The target is an LpdD-like chaperone-like domain-containing protein from Clostridia, or possibly one domain of it: METDNFWEIKKKLTFTEICVEVRRLGDDYHILVSGGECPHIGCTVLAIPRPSLDGSGKMSSTASVLNVTGHKDEEVCRYLAEKVSAGKKTTVVCTGGIHMDGITKEQIAEIVEAMRIIAGEIVDK

The starting binder is a nanobody (VHH) of 114 residues: QVQLVETGGGLVQPGGSLRLSCTASGFTFSRRLVTWYRQAPGKQRELVAVIYHRRNETNYTDSVRGRFTISRDNTKNMVYLQMNSLKPEDTAVYYCNVSNNNSWGQGTQVTVSS

Structure prediction before any mutation:
């Protein structure tokens, strides 16, 4: 079911399908990411908007990370939380992960590009 | 649709002060992060100040810290930018914006010139 406060983004890759569920909680966002062989909660990231420290005049974000599993789940959850928090200028929590044993460089590149596209779709909505 | 209106700009001499106002239609500021941005001719829009919805915490870019103050009056549904000790470098069109909003108002021109 999709509403103004809940929707899904699905991206089919050569080896899996990534599903990103987005729920608005007032002004804030909760994002659940899943995909790969064994869907699970590998990471939880809280991101809060903050002026960029690099002097660029852009909004950025500060993340706090709670890891359950390996670093690859953190990279996905952190990327989404940080990008959406900076773009929407609000608090974001992203949970979940994409679990793949034996993942290749090419498969990682597919995931990275998918995350970029998904983050953009959320920010532009 | 969120609509934002900036007012209070004008021409002022270096060292002078201005207070900008941000008003909104269709929503209230009390639960939103509010920003001020500015854009000088030929430059990209840059963040100036932010006021968070929680505890009215504020933050500023280094170039205005100590000179500008962002504040919120929830009883009037208004956000302000108090600009003191103005410099020619502060000349720009100033815009406010809020969280979850991709649209910009017309802005208000601030010109600092002797």
């Amino acid at each position: 079911m999709e509403t103004d406060n809940f929707w899904e983004i699905k991206k089919k890759l050569t080896f899996t399908e990534i599903c990103v569920e987005v729920r608005r909680l007032g002004d804030d966002y909760h994002i659940l990411v899943s995909g790969g062989e064994c869907p699970h909660i590998g990471c939880t990231v809280l991101a809060i908007p903050r002026p960029s420290l690099d002097g660029s005049g852009k909004m950025s974000s500060t993340a706090s990370v709670l890891n359950v599993t390996g670093h690859k789940d953190e990279e996905v959850c952190r990327y989404l939380a940080e990008k959406v928090s900076a773009g929407k200028k609000t608090t974001v929590v992203c949970t979940g992960g994409i679990h793949m044993d034996g993942i290749t460089k090419e498969q990682i590149a597919e995931i990275v590009e998918a995350m970029r596209i998904i983050a953009g779709e959320i920010v532009d909505k | 649709q969120v609509q934002l209106v900036e007012t209070g700009g004008g021409l002022v001499q270096p060292g002078g002060s201005l207070r900008l106002s941000c008003t909104a239609s269709g929503f209230t500021f009390s639960r939103r992060l509010v920003t001020w941005y500015r854009q000088a001719p030929g430059k990209q829009r840059e963040l100036v100040a932010v006021i968070y919805h929680r505890r009215n915490e504020t933050n500023y870019t280094d170039s205005v810290r100590g000179r500008f103050t962002i504040s919120r009056d929830n009883t009037k549904n208004m956000v302000y930018l108090q600009m003191n000790s103005l410099k020619p470098e502060d000349t720009a069109v100033y815009y406010c914006n809020v969280s979850n909003n991709n649209s910009w108002g017309q802005g208000t021109q601030v010109t600092v010139s002797s």

Residues are numbered sequentially along each chain, without an antibody numbering scheme. The site on the target takes in strand residues R24, Y29, P49, R50, P51 and M59, loop residues D27, G57, K58, K89, T90 and K125, and helix residues K88, V123 and D124.

The nanobody's CDR3 meets the target's D27, Y29, K88, K89 and V123, largely through hydrogen bonds. CDR1 reaches the target's D27, P49 and K89, while CDR2 lies against its P49, P51 and M59. The framework also takes part: binder Y37 rests on target K89, and binder E46 and L47 meet the target around G57.

Every structure and outcome here is a computed prediction, and none comes from an experiment. Each round mutates the best design so far and is judged against it.

## Round 1: R31N

R31N replaces a CDR1 arginine that only grazes the target's D27. The mutation is predicted to be neutral, and the starting design stays in place. The asparagine is just as marginal a neighbor of D27. Opposite charges need not form a useful pair, and this arginine seems too peripheral for its charge to matter.

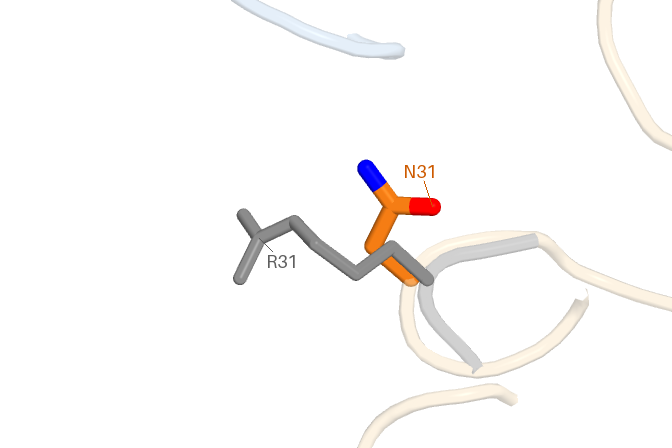
R31N, with no target residue near enough to draw; in the close-ups, the old side chain is gray, the new one orange and target residues blue. The close-ups each come from a single predicted structure, whose polar contacts are dashed; the discussion ignores those that don't recur across predictions.

## Round 2: N102L

In CDR3, N102 hydrogen-bonds to the backbone of the target's V123, and N102L trades its amide for a hydrocarbon of similar size. Computed binding goes down, so the variant is set aside. The leucine only brushes the target's V123, D124 and K125. It probably gives up a hydrogen bond for too little packing, and a new salt bridge elsewhere, from binder R54 to target D28, does not make up the difference.

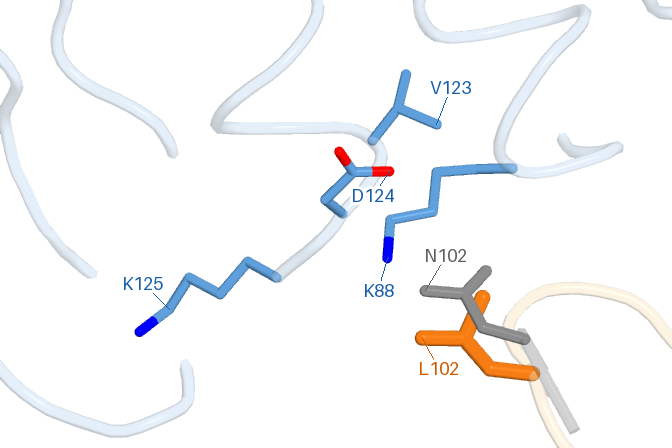
N102L beside target residues K88, V123, D124 and K125.

## Round 3: S99H

S99H puts a ring in place of a CDR3 serine that hydrogen-bonds to the target's D27 and lies against its K89. The variant is expected to be a much weaker binder and is dropped. It has no reliable modelled pose, so its contacts cannot be read. Histidine can form hydrogen bonds too, but it may be too bulky to do so from the space a serine occupies.

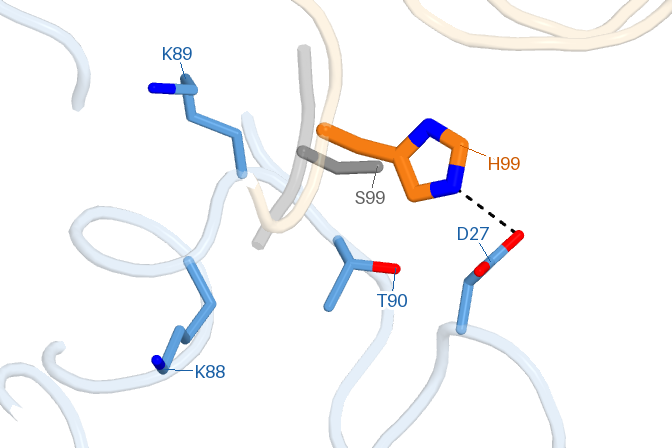
S99H with the target's D27, K88, K89 and T90.

## Round 4: N59I/N100H

N59I/N100H changes two asparagines. N59, in CDR2, rests on the target's P51. N100, in CDR3, hydrogen-bonds to the target's Y29 and to both the side chain and backbone of D27; it also packs against Y29 and pairs its own backbone with that of target K88.

The pair is predicted to be strongly deleterious and is not kept. No dependable complex emerges. N100 has more to lose, but the two effects cannot be separated.

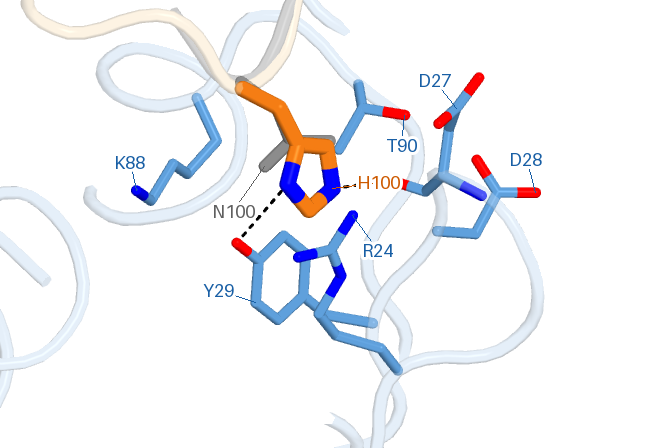
N100H near target residues R24, D27, Y29 and K88.

## Round 5: L33I

L33, in CDR1, packs against the target's P49 and K89. L33I keeps its size and hydrophobicity while moving the branch closer to the backbone. The result is a poorer predicted binder, and leucine stays. Isoleucine still meets P49 but no longer packs on K89, which suggests that leucine's forked tip is what lets one side chain span both.

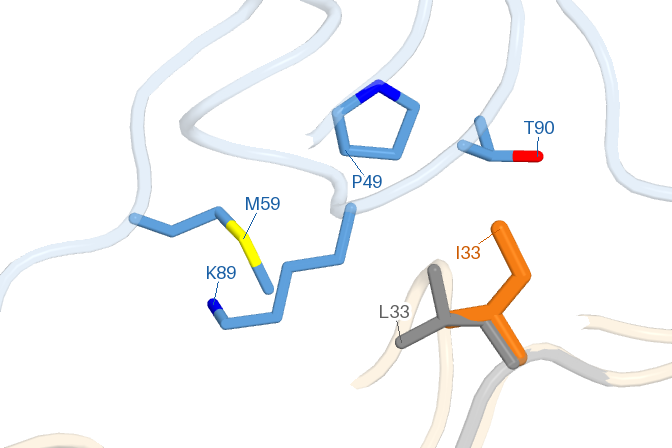
L33I among the target's P49, M59, K89 and T90.

## Round 6: R54S/N100Y

R54S/N100Y shortens a CDR2 arginine that hardly reaches the target's D28, and puts an aromatic ring where N100 bonds to the target's D27 and Y29. Computed binding goes down sharply, and both mutations are discarded. The variant cannot be placed on the target with confidence. Tyrosine is unlikely to reproduce the bonds of a compact amide, though a cost from R54S cannot be excluded.

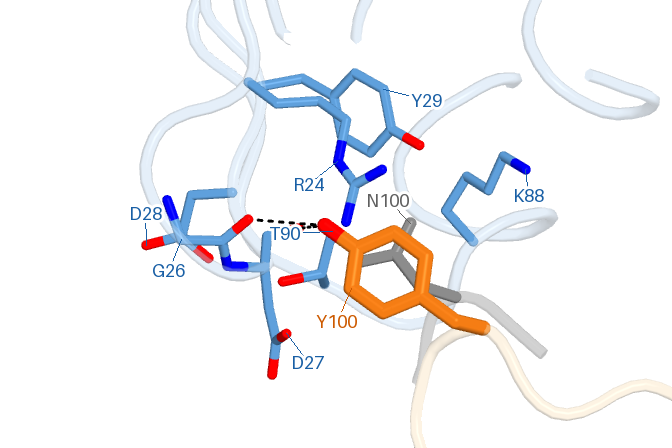
N100Y with target residues including R24, D27, D28, Y29 and K88.

## Round 7: Y52L

Y52, in CDR2, packs against the target's P49 and hydrogen-bonds to its backbone. With Y52L, the nanobody is expected to be a far weaker binder, and the tyrosine is retained. The modelled pose is too uncertain to interpret. Leucine is hydrophobic but has neither a flat ring to lay against proline nor a hydroxyl to offer the backbone, and either loss could matter.

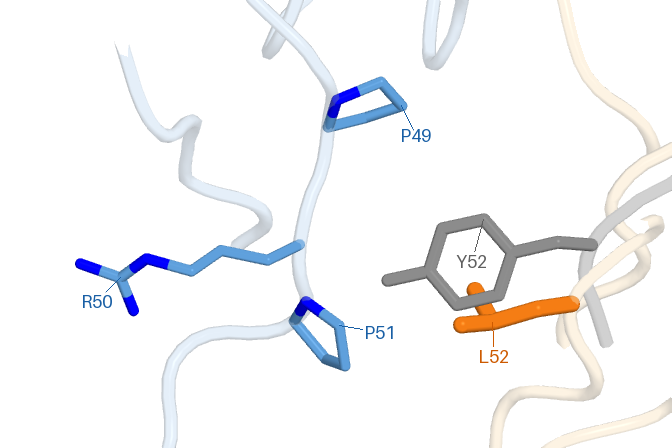
Y52L next to the target's P49, R50 and P51.

## Round 8: T35D/N102L

T35D/N102L places an acid at a CDR1 position that only skims the target's M59 and K89, and again replaces the asparagine bonded to the backbone of target V123. The combination is predicted to be beneficial and becomes the best design so far.

D35 packs against the target's K89 and forms a salt bridge with it, while binder Y37 switches from packing on that lysine to hydrogen-bonding with it. L102 now rests on the target's D124. Since N102L alone lowered computed binding in round 2, the gain most likely comes from T35D, which gives the lysine's charge a partner. The leucine is carried forward too, although whether it helps in this setting is unknown.

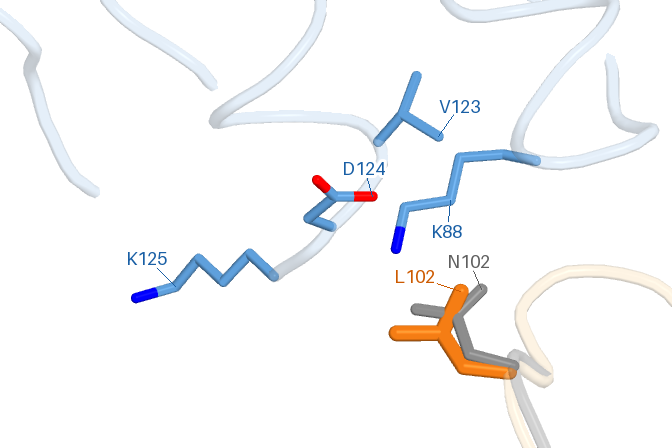
N102L alongside the target's K88, V123, D124 and K125.

## Round 9: R32N/N100E

R32N/N100E alters two binder residues that engage the target's D27: R32 of CDR1, through packing and a salt bridge, and N100, through hydrogen bonds. This is a much poorer predicted binder, and it goes no further. No trustworthy pose is found. The pair removes a positive charge and adds a negative one beside an aspartate, so repulsion is plausible, but neither mutation can be blamed individually.

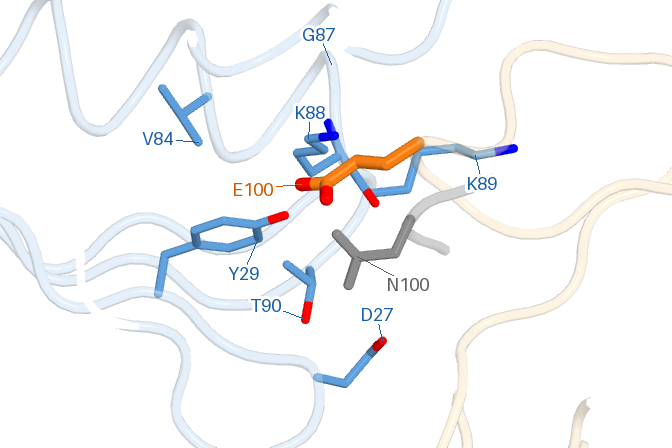
N100E, overlaid on the earlier design's pose, with target residues including D27, Y29, K88 and K89.

## Round 10: N100S

N100S keeps a polar group, on a shorter side chain, where asparagine bonds to the target's D27 and Y29. Computed binding goes down steeply, leaving the best design so far unchanged. The complex is no longer predicted with confidence. With no second mutation involved, this points to N100 itself: a short hydroxyl probably cannot span the partners that the amide links.

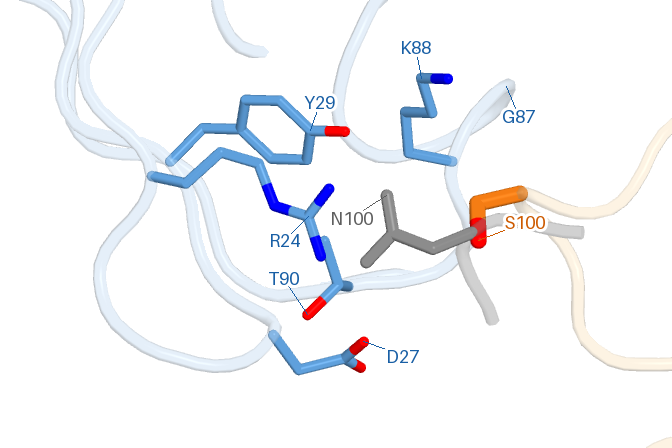
N100S, superimposed on the earlier design's pose, near the target's R24, D27, Y29 and K88.

## Round 11: S99Y

S99Y moves the hydroxyl of S99, which bonds to the target's D27 while the residue lies against K89, to the end of a large ring. The mutation is predicted to be highly deleterious and is rejected. As with histidine, no convincing pose results. Both outcomes fit a tight space in which the polar group must stay close to the binder's backbone.

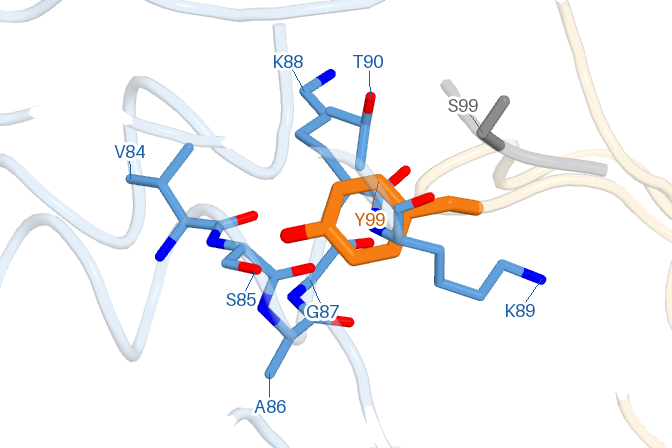
S99Y, placed on the earlier design's pose, with the target's V84, G87, K88, K89 and T90.

## Round 12: N59W

N59W enlarges the CDR2 residue that rests on the target's P51. The variant is expected to be a stronger binder and takes over as the best design so far. Tryptophan packs on the same proline, while binder V50 loses its contact there. Aromatic faces pair well with proline rings, so the indole probably covers P51 better than the small amide did.

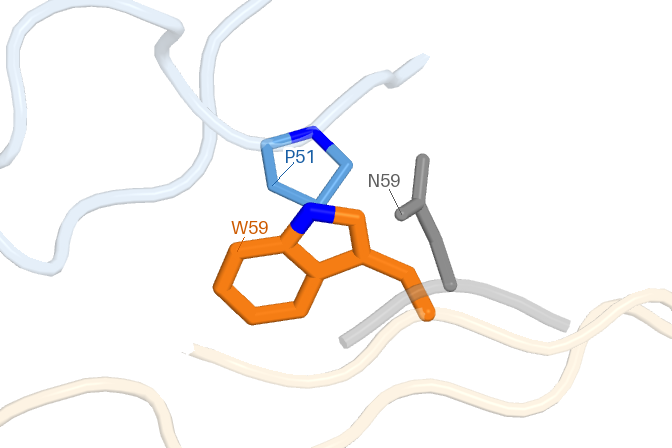
N59W against the target's P51.

## Round 13: L33R/S99G

L33R/S99G puts a charge in place of L33, which now packs against the target's P49, M59 and K89, and strips away the serine side chain that bonds to target D27. Computed binding goes down by a wide margin, and neither mutation is adopted. The placement of the binder becomes uncertain. Arginine may be unwelcome beside a lysine and nonpolar residues, and glycine cannot make serine's side-chain bond; either or both could be responsible.

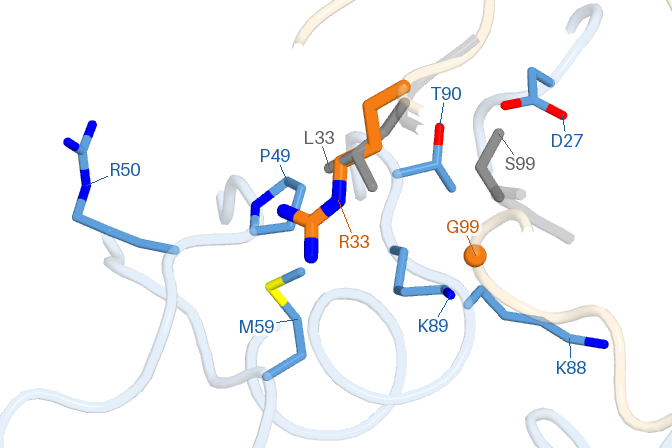
L33R/S99G, laid onto the earlier design's pose, with target residues including D27, P49, M59 and K89.

## Round 14: W59L/N100Q

W59L/N100Q swaps the ring on the target's P51 for an aliphatic side chain and lengthens the amide that bonds to the target's D27 and Y29. The design is a far poorer predicted binder and is abandoned. Without a credible pose, this round cannot distinguish reduced cover of the proline from a misplaced amide.

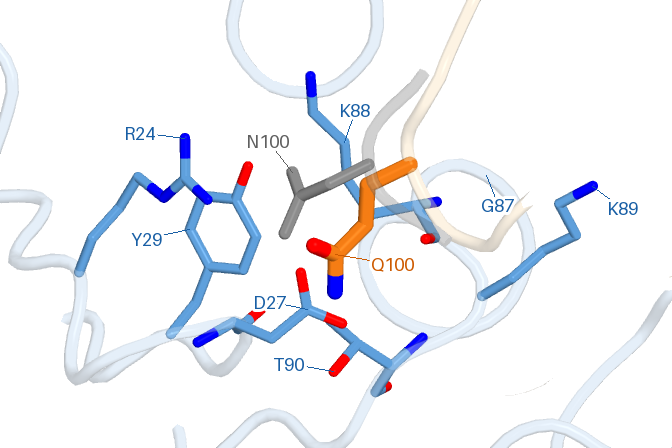
N100Q, overlaid on the earlier design's pose, among the target's R24, D27, Y29, K88 and K89.

## Round 15: N100Q

N100Q alone adds one methylene to the residue bonded to the target's D27 and Y29. It is predicted to be strongly deleterious, so asparagine remains.

Here the contacts can be read. Glutamine keeps the bonds to the backbones of target D27 and K88, packs on D27 and Y29, and gains a hydrogen bond to target R24. However, it loses the hydrogen bonds to the D27 side chain and to Y29. The amide seems to overshoot its original partners. This mutation could account for round 14 by itself, leaving the effect of W59L unknown.

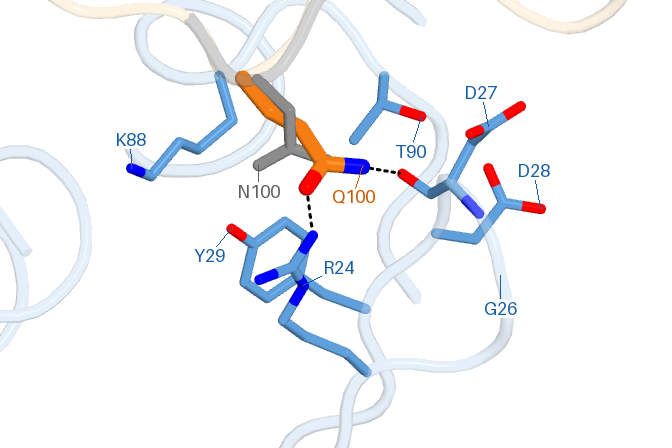
N100Q with target residues including R24, D27, Y29 and K88.

## Round 16: N100G/L102N

N100G/L102N removes the side chain that engages the target's D27 and Y29, and restores asparagine where L102 rests on target D124. The nanobody is expected to be a much weaker binder, and the pair is not carried forward.

G100 retains only the backbone pairing with the target's K88. N102 merely grazes target V123, without recovering its original hydrogen bond. The missing amide at 100 is the likelier cause, given the other variants there, though both positions lose contact.

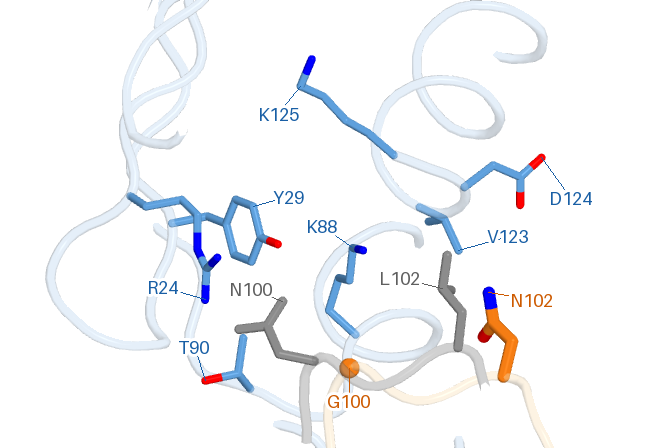
N100G/L102N near the target's R24, Y29, K88, V123 and D124.

## Round 17: H53P

H53P changes a CDR2 residue that has no consistent contact with the target. Computed binding goes up, making this the best design so far. The proline has no steady contact either, so the contacts do not explain the gain. One possibility is that its restricted backbone steadies the loop next to binder Y52.

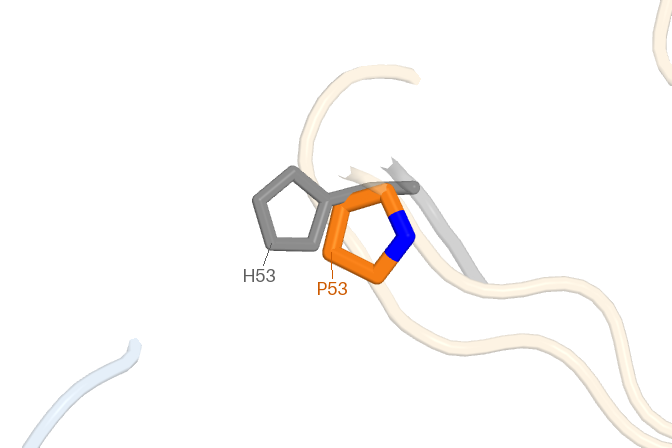
H53P, with no target residue close enough to be shown.

## Round 18: D35E

D35E lengthens the acid that packs against the target's K89 and forms a salt bridge with it. The mutation is predicted to be severely deleterious, and aspartate is kept. Glutamate preserves both contacts and adds packing on target M59, while binder Y52 loses its packing on target R50. These shifts hardly explain so large a drop, although the longer side chain may nudge the partners out of register.

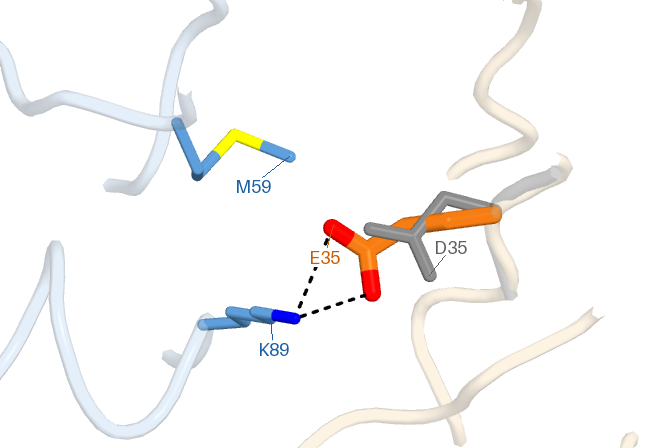
D35E with the target's M59 and K89.

## What the target favors

The best design overall comes from round 17. It carries T35D/H53P/N59W/N102L, has a confidently modelled interface, and is expected to be a much stronger binder than the starting nanobody.

Its sequence is: QVQLVETGGGLVQPGGSLRLSCTASGFTFSRRLVDWYRQAPGKQRELVAVIYPRRNETWYTDSVRGRFTISRDNTKNMVYLQMNSLKPEDTAVYYCNVSNNLSWGQGTQVTVSS

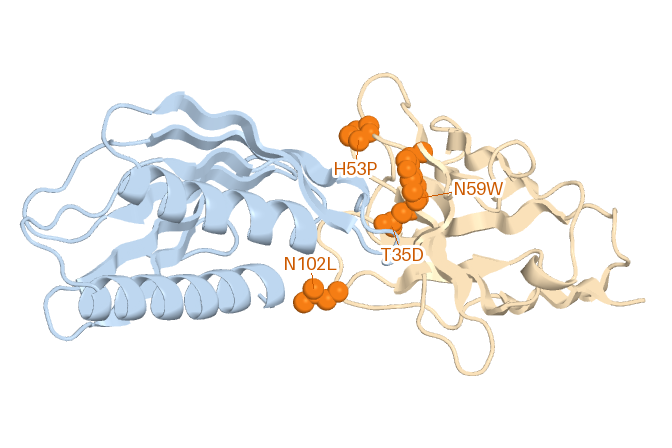
The final complex, with the target pale blue, the binder pale orange and the side chains that differ from the start as orange spheres.

Around the target's D27 and Y29, the predictions favor precisely sized polar groups: asparagine at binder position 100 and serine at 99, with binder R32 supplying a salt bridge to D27. Every variant that changes 99 or 100 has far lower computed binding.

At the target's K89, they favor a short acid at binder position 35, with binder Y37 adding a hydrogen bond and L33 packing between that lysine and the target's P49 and M59.

Along the target's P49 to P51, they favor aromatic rings: tyrosine at binder position 52 and tryptophan at 59. In the final model, Y52 also hydrogen-bonds to target R50, which forms a salt bridge with binder E57, and binder L47 pairs its backbone with target G57. The roles of E57 and L47 are untested. Proline is favored at binder position 53 for unclear reasons, position 31 tolerates asparagine, and leucine at 102 has no demonstrated benefit of its own.

The predictions argue against bulk at binder position 99, any of the replacements tried at 100, and exchanging the tyrosine at 52 for leucine. They also warn against treating similar residues as interchangeable, since L33I, D35E and N100Q each preserve the chemistry, alter the shape or reach, and lower computed binding.